User: How can a small helical protein grip a patch of beta strands and loops that offers mostly short side chains and backbone, with a histidine and a few charges among them? The target is a carboxypeptidase regulatory-like domain-containing protein from Lysobacter, and the binder has 63 residues.

Target sequence: MKRSIFAVAAFSLLAFSAQAQQSAGNLMGYNKPGDTVEVSGVGTGYHREITVEAETGKWMIRQVPIGTYHIVVKHADGTADAPKGIAVKAGTTARIK

Starting binder: SSLAERRAINERRRRAFNEFSARERPKLLAAGYPPEAIDRYFEKLDRALEEVMRENLAAAEQQ

The predicted pose of the binder on its target:
């Protein structure tokens, strides 16, 4: 049994992986400790949810693909801030306000 | 990546943004946000999209 088809697929995945590493940046912000930050890529499958743990309120998400992001900050009392939009560009750190 | 590939990526980004906006706007209206605030939010997202698309094409020029 030959595995040539799998070798071609593996090569294609490696090429896409290298491209993805070149096209990422970081997201950061300051929110109340205990807040939840929900990050969704506009038109992508990217989704992250983090809890703000630092007493300073600082948070950071690394290795975020280049793109446009929809960000919702939710508070412990069940309320949420209005959503915010931001771009993530290669090799940069985007700070939400 | 070639310029043609980067343009194709940007076309997909524009389509995805348009589809996202169409799905998300009714949800924001139902949540009670004023239409003016919703417009400002999508204007900010559109500007963010344009930044990403512009940088994608600029990277091809710096070969």
């Amino acid at each position: 049994m030959k595995r040539s088809i799998f070798a071609v697929a593996a090569f294609s995945l490696l090429a896409f992986s290298a491209q993805a590493q070149q096209s990422a940046g970081n997201l950061m912000g300051y929110n109340k400790p205990g807040d939840t930050v929900e990050v969704s890529g506009v038109g992508t499958g990217y989704h992250r949810e983090i809890t703000v743990e630092a007493e300073t309120g600082k948070w950071m998400i690394r290795q975020v693909p280049i793109g446009t992001y929809h960000i919702v900050v939710k508070h412990a009392d069940g309320t949420a801030d209005a959503p915010k939009g931001i771009a993530v560009k290669a090799g940069t750190t985007a700070r939400i306000k | 990546s070639s310029l043609a590939e980067r343009r194709a990526i940007n076309e997909r980004r524009r389509r995805a943004f348009n589809e996202f906006s169409a799905r998300e706007r009714p949800k924001l209206l139902a949540a009670g946000y004023p239409p003016e605030a919703i417009d400002r939010y999508f204007e900010k997202l559109d500007r963010a999209l344009e930044e990403v698309m512009r940088e994608n094409l600029a990277a091809a020029e710096q070969q």

Reply: Such a surface calls for close shape matching, and any polar group that gets covered needs a partner. The starting binder sets helix 1 against target V42, G43 and H70, a loop against target A82 and P83, and helix 2 along target P83 to K89 and I66 to T68. All structures and effects here are computed predictions, judged at the interface, and none is measured. Each step alters the template, meaning the best design so far, and residues not marked as the target's are the binder's.

User: What does K44E, in helix 2, do?

Reply: The modelled interface improves. K44 has no stable contact, whereas E44 rests against target G85 and hydrogen-bonds to its backbone. A carboxylate can accept a bond from a backbone NH, which lysine cannot, and may be more welcome near target K84. A16 leaves target G43 and Y41 loses its hydrogen bond to target H70, yet K44E enters the template.

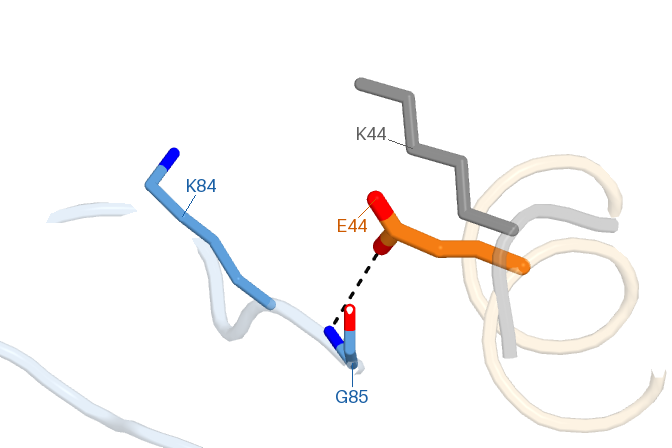
K44E beside target K84 and G85, with the old side chain gray, the new one orange and target residues blue. The close-ups each come from a single predicted structure, whose polar contacts are dashed; the text follows the consensus of the predictions, so the two can differ.

User: And the swap F20E, in helix 1?

Reply: It ranks far lower. Like F20, the glutamate touches target V42 and H70, and it adds a hydrogen bond to the histidine, which L45 now reaches too. Those additions probably cannot repay replacing a broad nonpolar ring with a charge that is costly to take out of water. F20 stays.

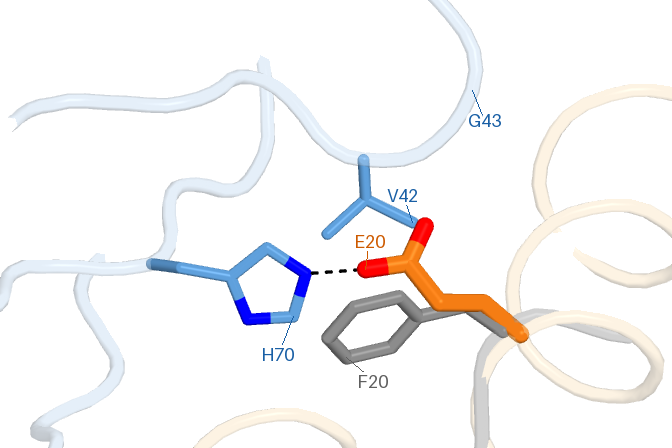
F20E with target V42, G43 and H70.

User: What about R13H in helix 1 together with L45I in helix 2?

Reply: The pair is much less likely to bind, by the model. In the template, R13 grazes target I66 and L45 lies on target G85; the variant cannot be placed reliably. Histidine shortens the reach, and isoleucine branches nearer the backbone, but the blame cannot be divided. Neither is kept.

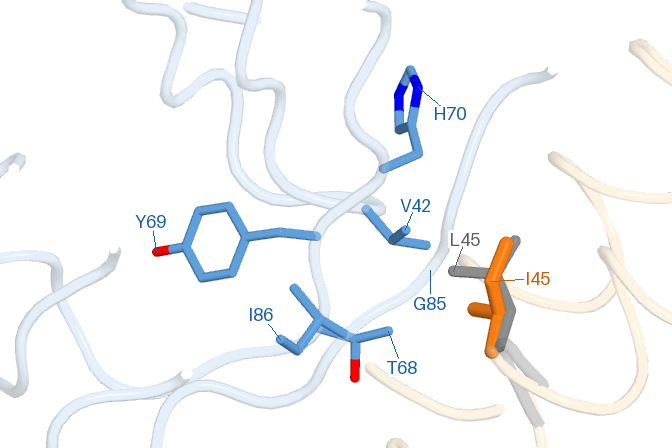
L45I, laid onto the earlier design's pose, with target V42, T68, Y69, H70, G85 and I86.

User: How does L49Y fare, further along helix 2?

Reply: It brings a large predicted loss and is dropped. L49 only brushes target T68, yet with tyrosine there the model finds no convincing arrangement. The ring may crowd the interface or disturb packing between the binder's helices, though so faint a contact cannot settle that.

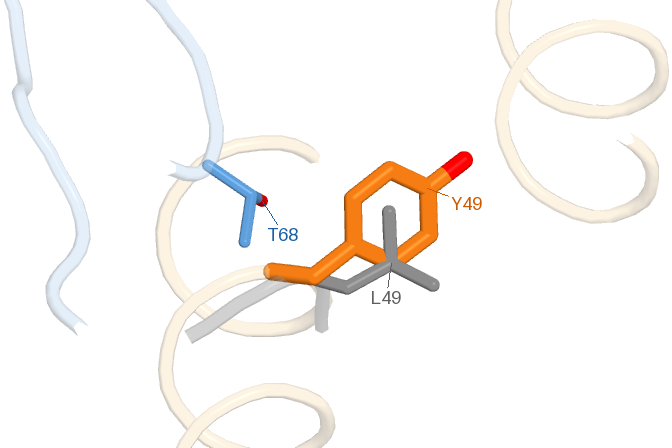
L49Y, laid onto the earlier design's pose, with target T68.

User: What happens with F20L?

Reply: The modelled interface deteriorates sharply. F20 spans target V42 and H70, while the leucine variant has no dependable pose. Being nonpolar seems insufficient here, perhaps because leucine lacks the ring's reach and flat face. The template is unchanged.

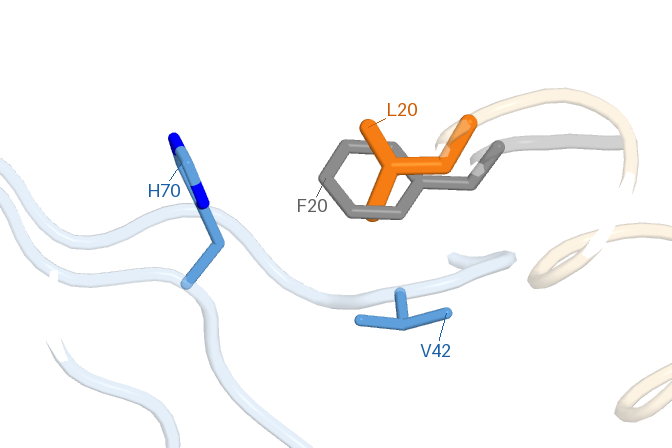
F20L with target V42 and H70.

User: What comes of E55D, in helix 2?

Reply: It is predicted to strengthen binding greatly. E55 makes no lasting contact in this template, but D55 settles against target K89, and E51 gains a salt bridge to that lysine. The charge is the same, so the benefit likely comes from geometry: a shorter acid may let both residues gather around the lysine. E55D joins K44E in the template.

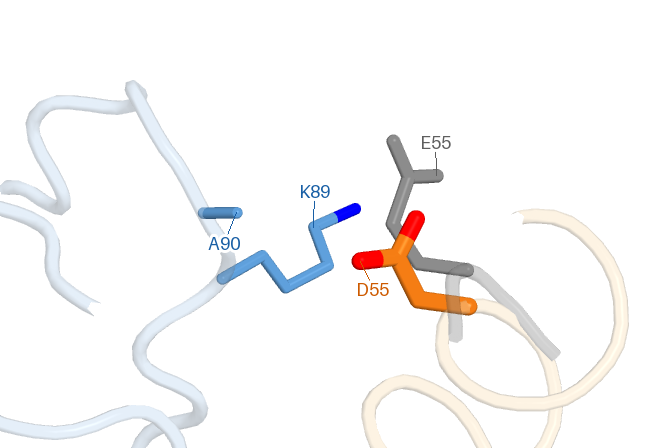
E55D with target K89 and A90.

User: And F20W?

Reply: The ranking is essentially unchanged. Tryptophan covers target V42 and H70 just as phenylalanine does, while Y33 slips off target A82. There seems to be room for a larger aromatic ring, without a clear reward, so the template keeps F20.

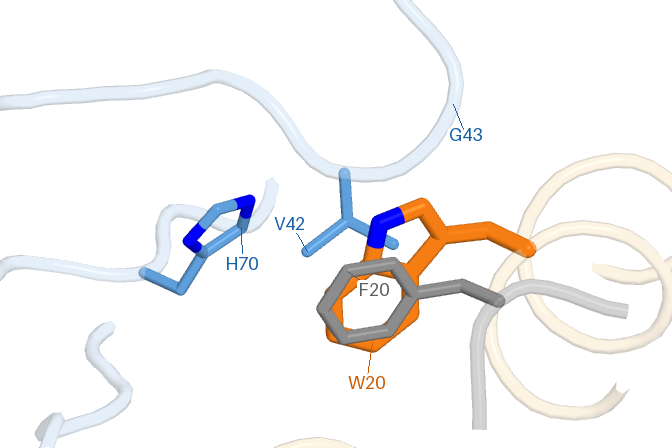
F20W with target V42, G43 and H70.

User: What if helix 2 takes both E44R and A48N?

Reply: That design ranks much lower. E44 touches target K84 and G85 and bonds to the G85 backbone, whereas R44 holds on to nothing consistently. N48 takes up a bond to that backbone and keeps alanine's contacts with target I86 and A87.

A16, L28 and Y41 gain contacts, but E51 and V52 leave target A87, and D55 leaves target K89. A positive charge near target K84, a polar group in a nonpolar spot, or both could be responsible. Both swaps are discarded.

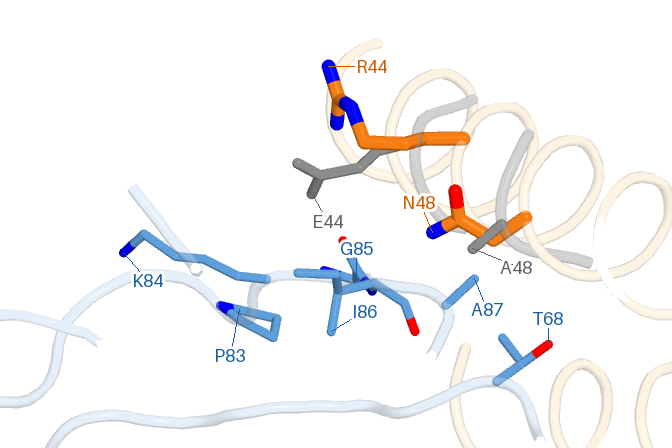
E44R and A48N with target T68, P83, K84, G85, I86 and A87.

User: What is the effect of Q62S, near the C-terminus?

Reply: The prediction holds level. Neither glutamine nor serine engages the target from this end of helix 2, which is probably why the exchange matters little. Q62 remains.

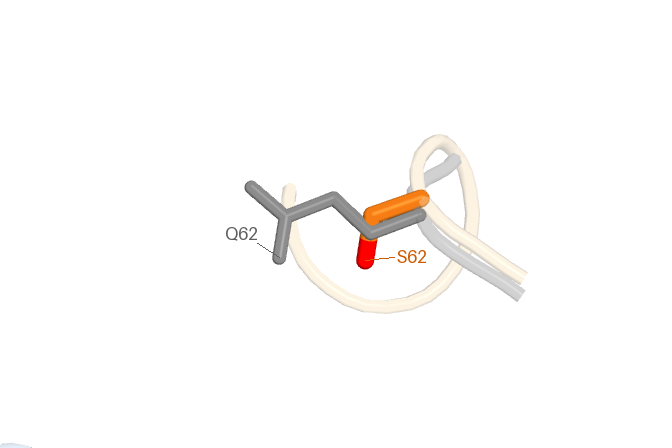
Q62S, with no target residue near enough to be drawn.

User: How about Y41F, in helix 2?

Reply: It is predicted to weaken binding. Y41 sits on target P83 and K84, and F41 keeps both and adds target H70. Only the hydroxyl is removed, but it shows no hydrogen bond to the target in this template, so the contacts do not explain the loss. Y41 is retained.

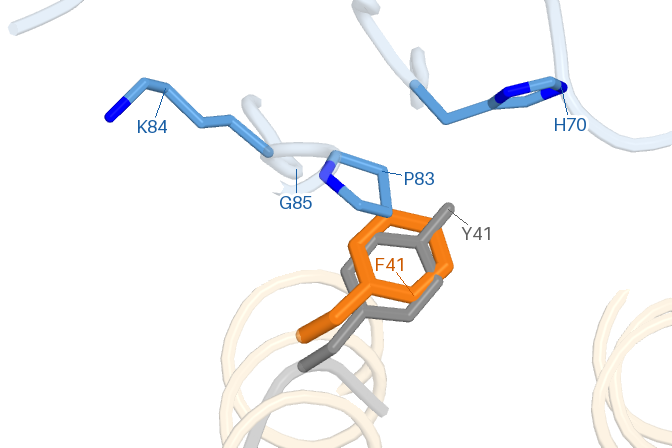
Y41F with target H70, P83, K84 and G85.

User: What do F20Y and D55E do together?

Reply: The model finds binding far less likely. F20 on target V42 and H70 and D55 on target K89 give way to a complex with no trustworthy pose. D55E undoes an earlier gain, which makes it a suspect, but the added hydroxyl at position 20 could also be unwelcome. The template takes neither.

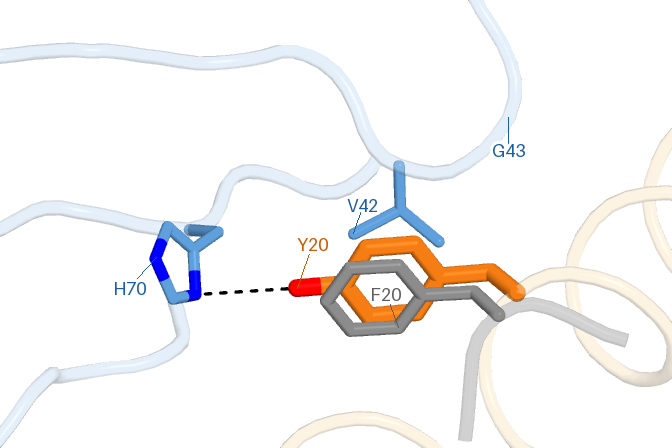
F20Y with target V42, G43 and H70.

User: What does Y41W give?

Reply: A large predicted loss. W41 keeps tyrosine's contact with target P83 but not target K84, and Y33 comes off both target A82 and P83. New contacts from A16, L45 and the L49 backbone do not compensate. The bulkier ring may displace the binder's loop, and tyrosine stays.

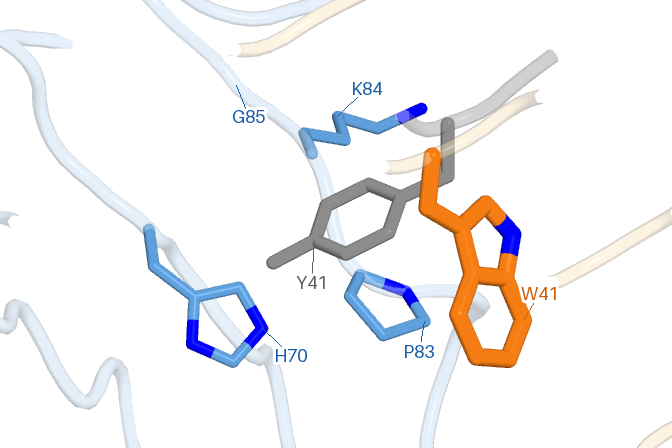
Y41W with target H70, P83, K84 and G85.

User: And Y33F, in the loop, combined with E44R?

Reply: The modelled interface deteriorates badly. F33 preserves tyrosine's contacts with target A82 and P83, while R44 merely skims target G85, giving up glutamate's backbone bond and its contact with target K84. The salt bridge to target K89 passes from E51 to D55, which no longer packs there, and V52 leaves target A87. E44R appears in two poor designs, which is suggestive, but it is never seen alone. Neither swap is adopted.

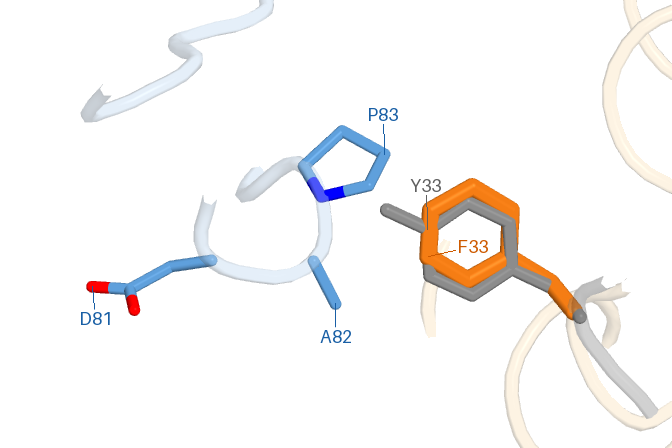
Y33F with target D81, A82 and P83.

User: What about R13M by itself?

Reply: It ranks far below the template. R13 has only a glancing contact with target I66, yet methionine leaves the binder without a settled pose. The contacts do not account for this; arginine's charge or hydrogen bonding may support the binder's own structure. R13 stays.

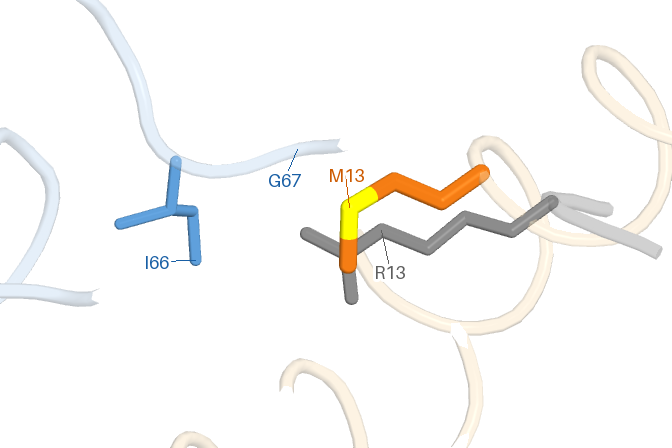
R13M with target I66 and G67.

User: What happens when F20W is paired with A48L?

Reply: This is a predicted gain. A48 touches target I86 and A87, and L48 extends that to target T68 and G85, plausibly filling space that alanine leaves empty. W20 adds target G43 to V42 and H70. A16 returns to target G43, and E24 and Y41 hydrogen-bond to target H70, although E44 and L45 both lose target G85.

Since F20W alone is neutral on the same template, A48L probably drives the gain, by itself or in cooperation with the tryptophan. Both are carried forward.

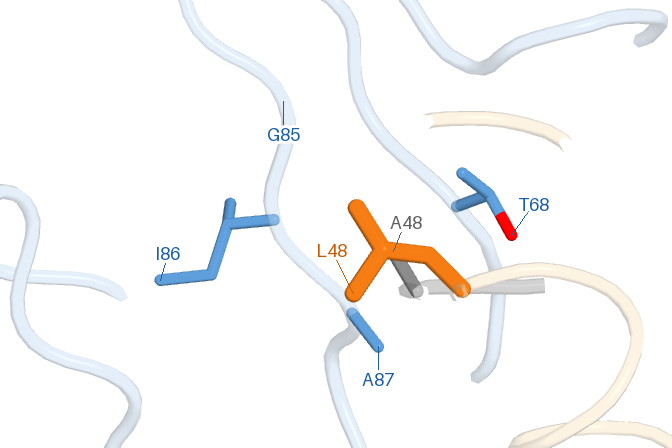
A48L with target T68, G85, I86 and A87.

User: How does Y33Q turn out?

Reply: It is predicted to weaken binding considerably. Y33 lies across target A82 and P83, but Q33 hardly reaches the proline. L45 regains target G85, while E24 and Y41 both lose hold of target H70. Aromatic rings pack well on proline, and this one may steady the neighbouring contacts too. Y33 is kept.

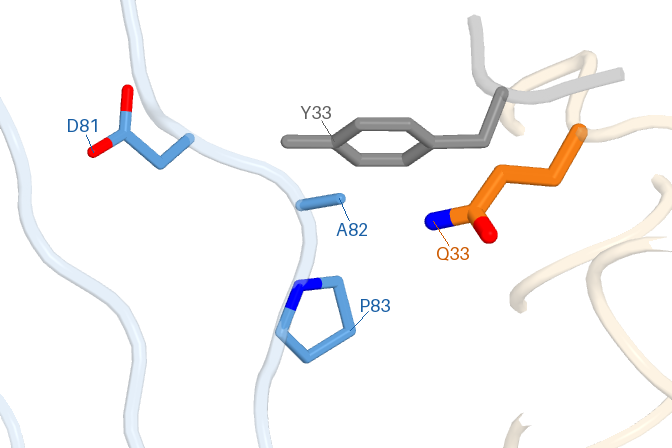
Y33Q with target D81, A82 and P83.

User: Which design is best overall?

Reply: The one carrying F20W, K44E, A48L and E55D. It ranks far above the start and its interface is confidently predicted, though real binding is unknown.

Final binder: SSLAERRAINERRRRAFNEWSARERPKLLAAGYPPEAIDRYFEELDRLLEEVMRDNLAAAEQQ

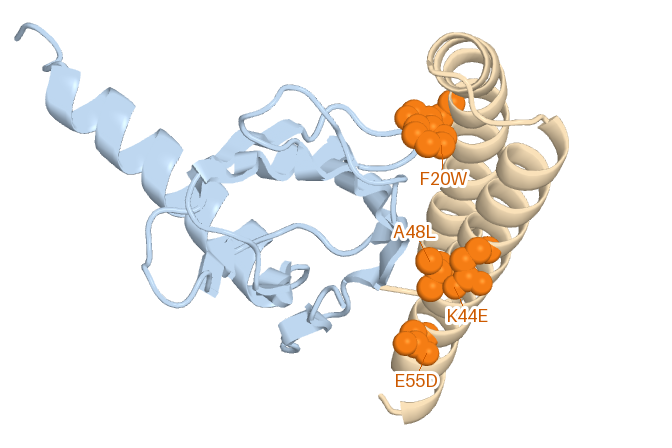
The whole final complex, with the target pale blue, the binder pale orange and side chains that differ from the start as orange spheres.

User: So what does this target want from a binder?

Reply: The predictions favor nonpolar coverage supported by well-placed polar groups. Position 20 suits phenylalanine or tryptophan over target V42 and H70. Y33 supplies a ring for target A82 and P83, and position 41 prefers tyrosine, which in the final model bonds to target H70 and the K84 backbone. Leucine at 48, alongside W20, covers target T68 and G85 to A87. E51 and the short D55 form salt bridges with target K89. Glutamate is favored over lysine at 44, although its backbone bond does not persist in the final design.

The predictions argue against glutamate or leucine at 20, glutamine at 33, and phenylalanine or tryptophan at 41, and less certainly against arginine at 44. They also favor keeping R13 and L49, whose replacement by methionine and tyrosine, respectively, costs far more than their faint contacts suggest.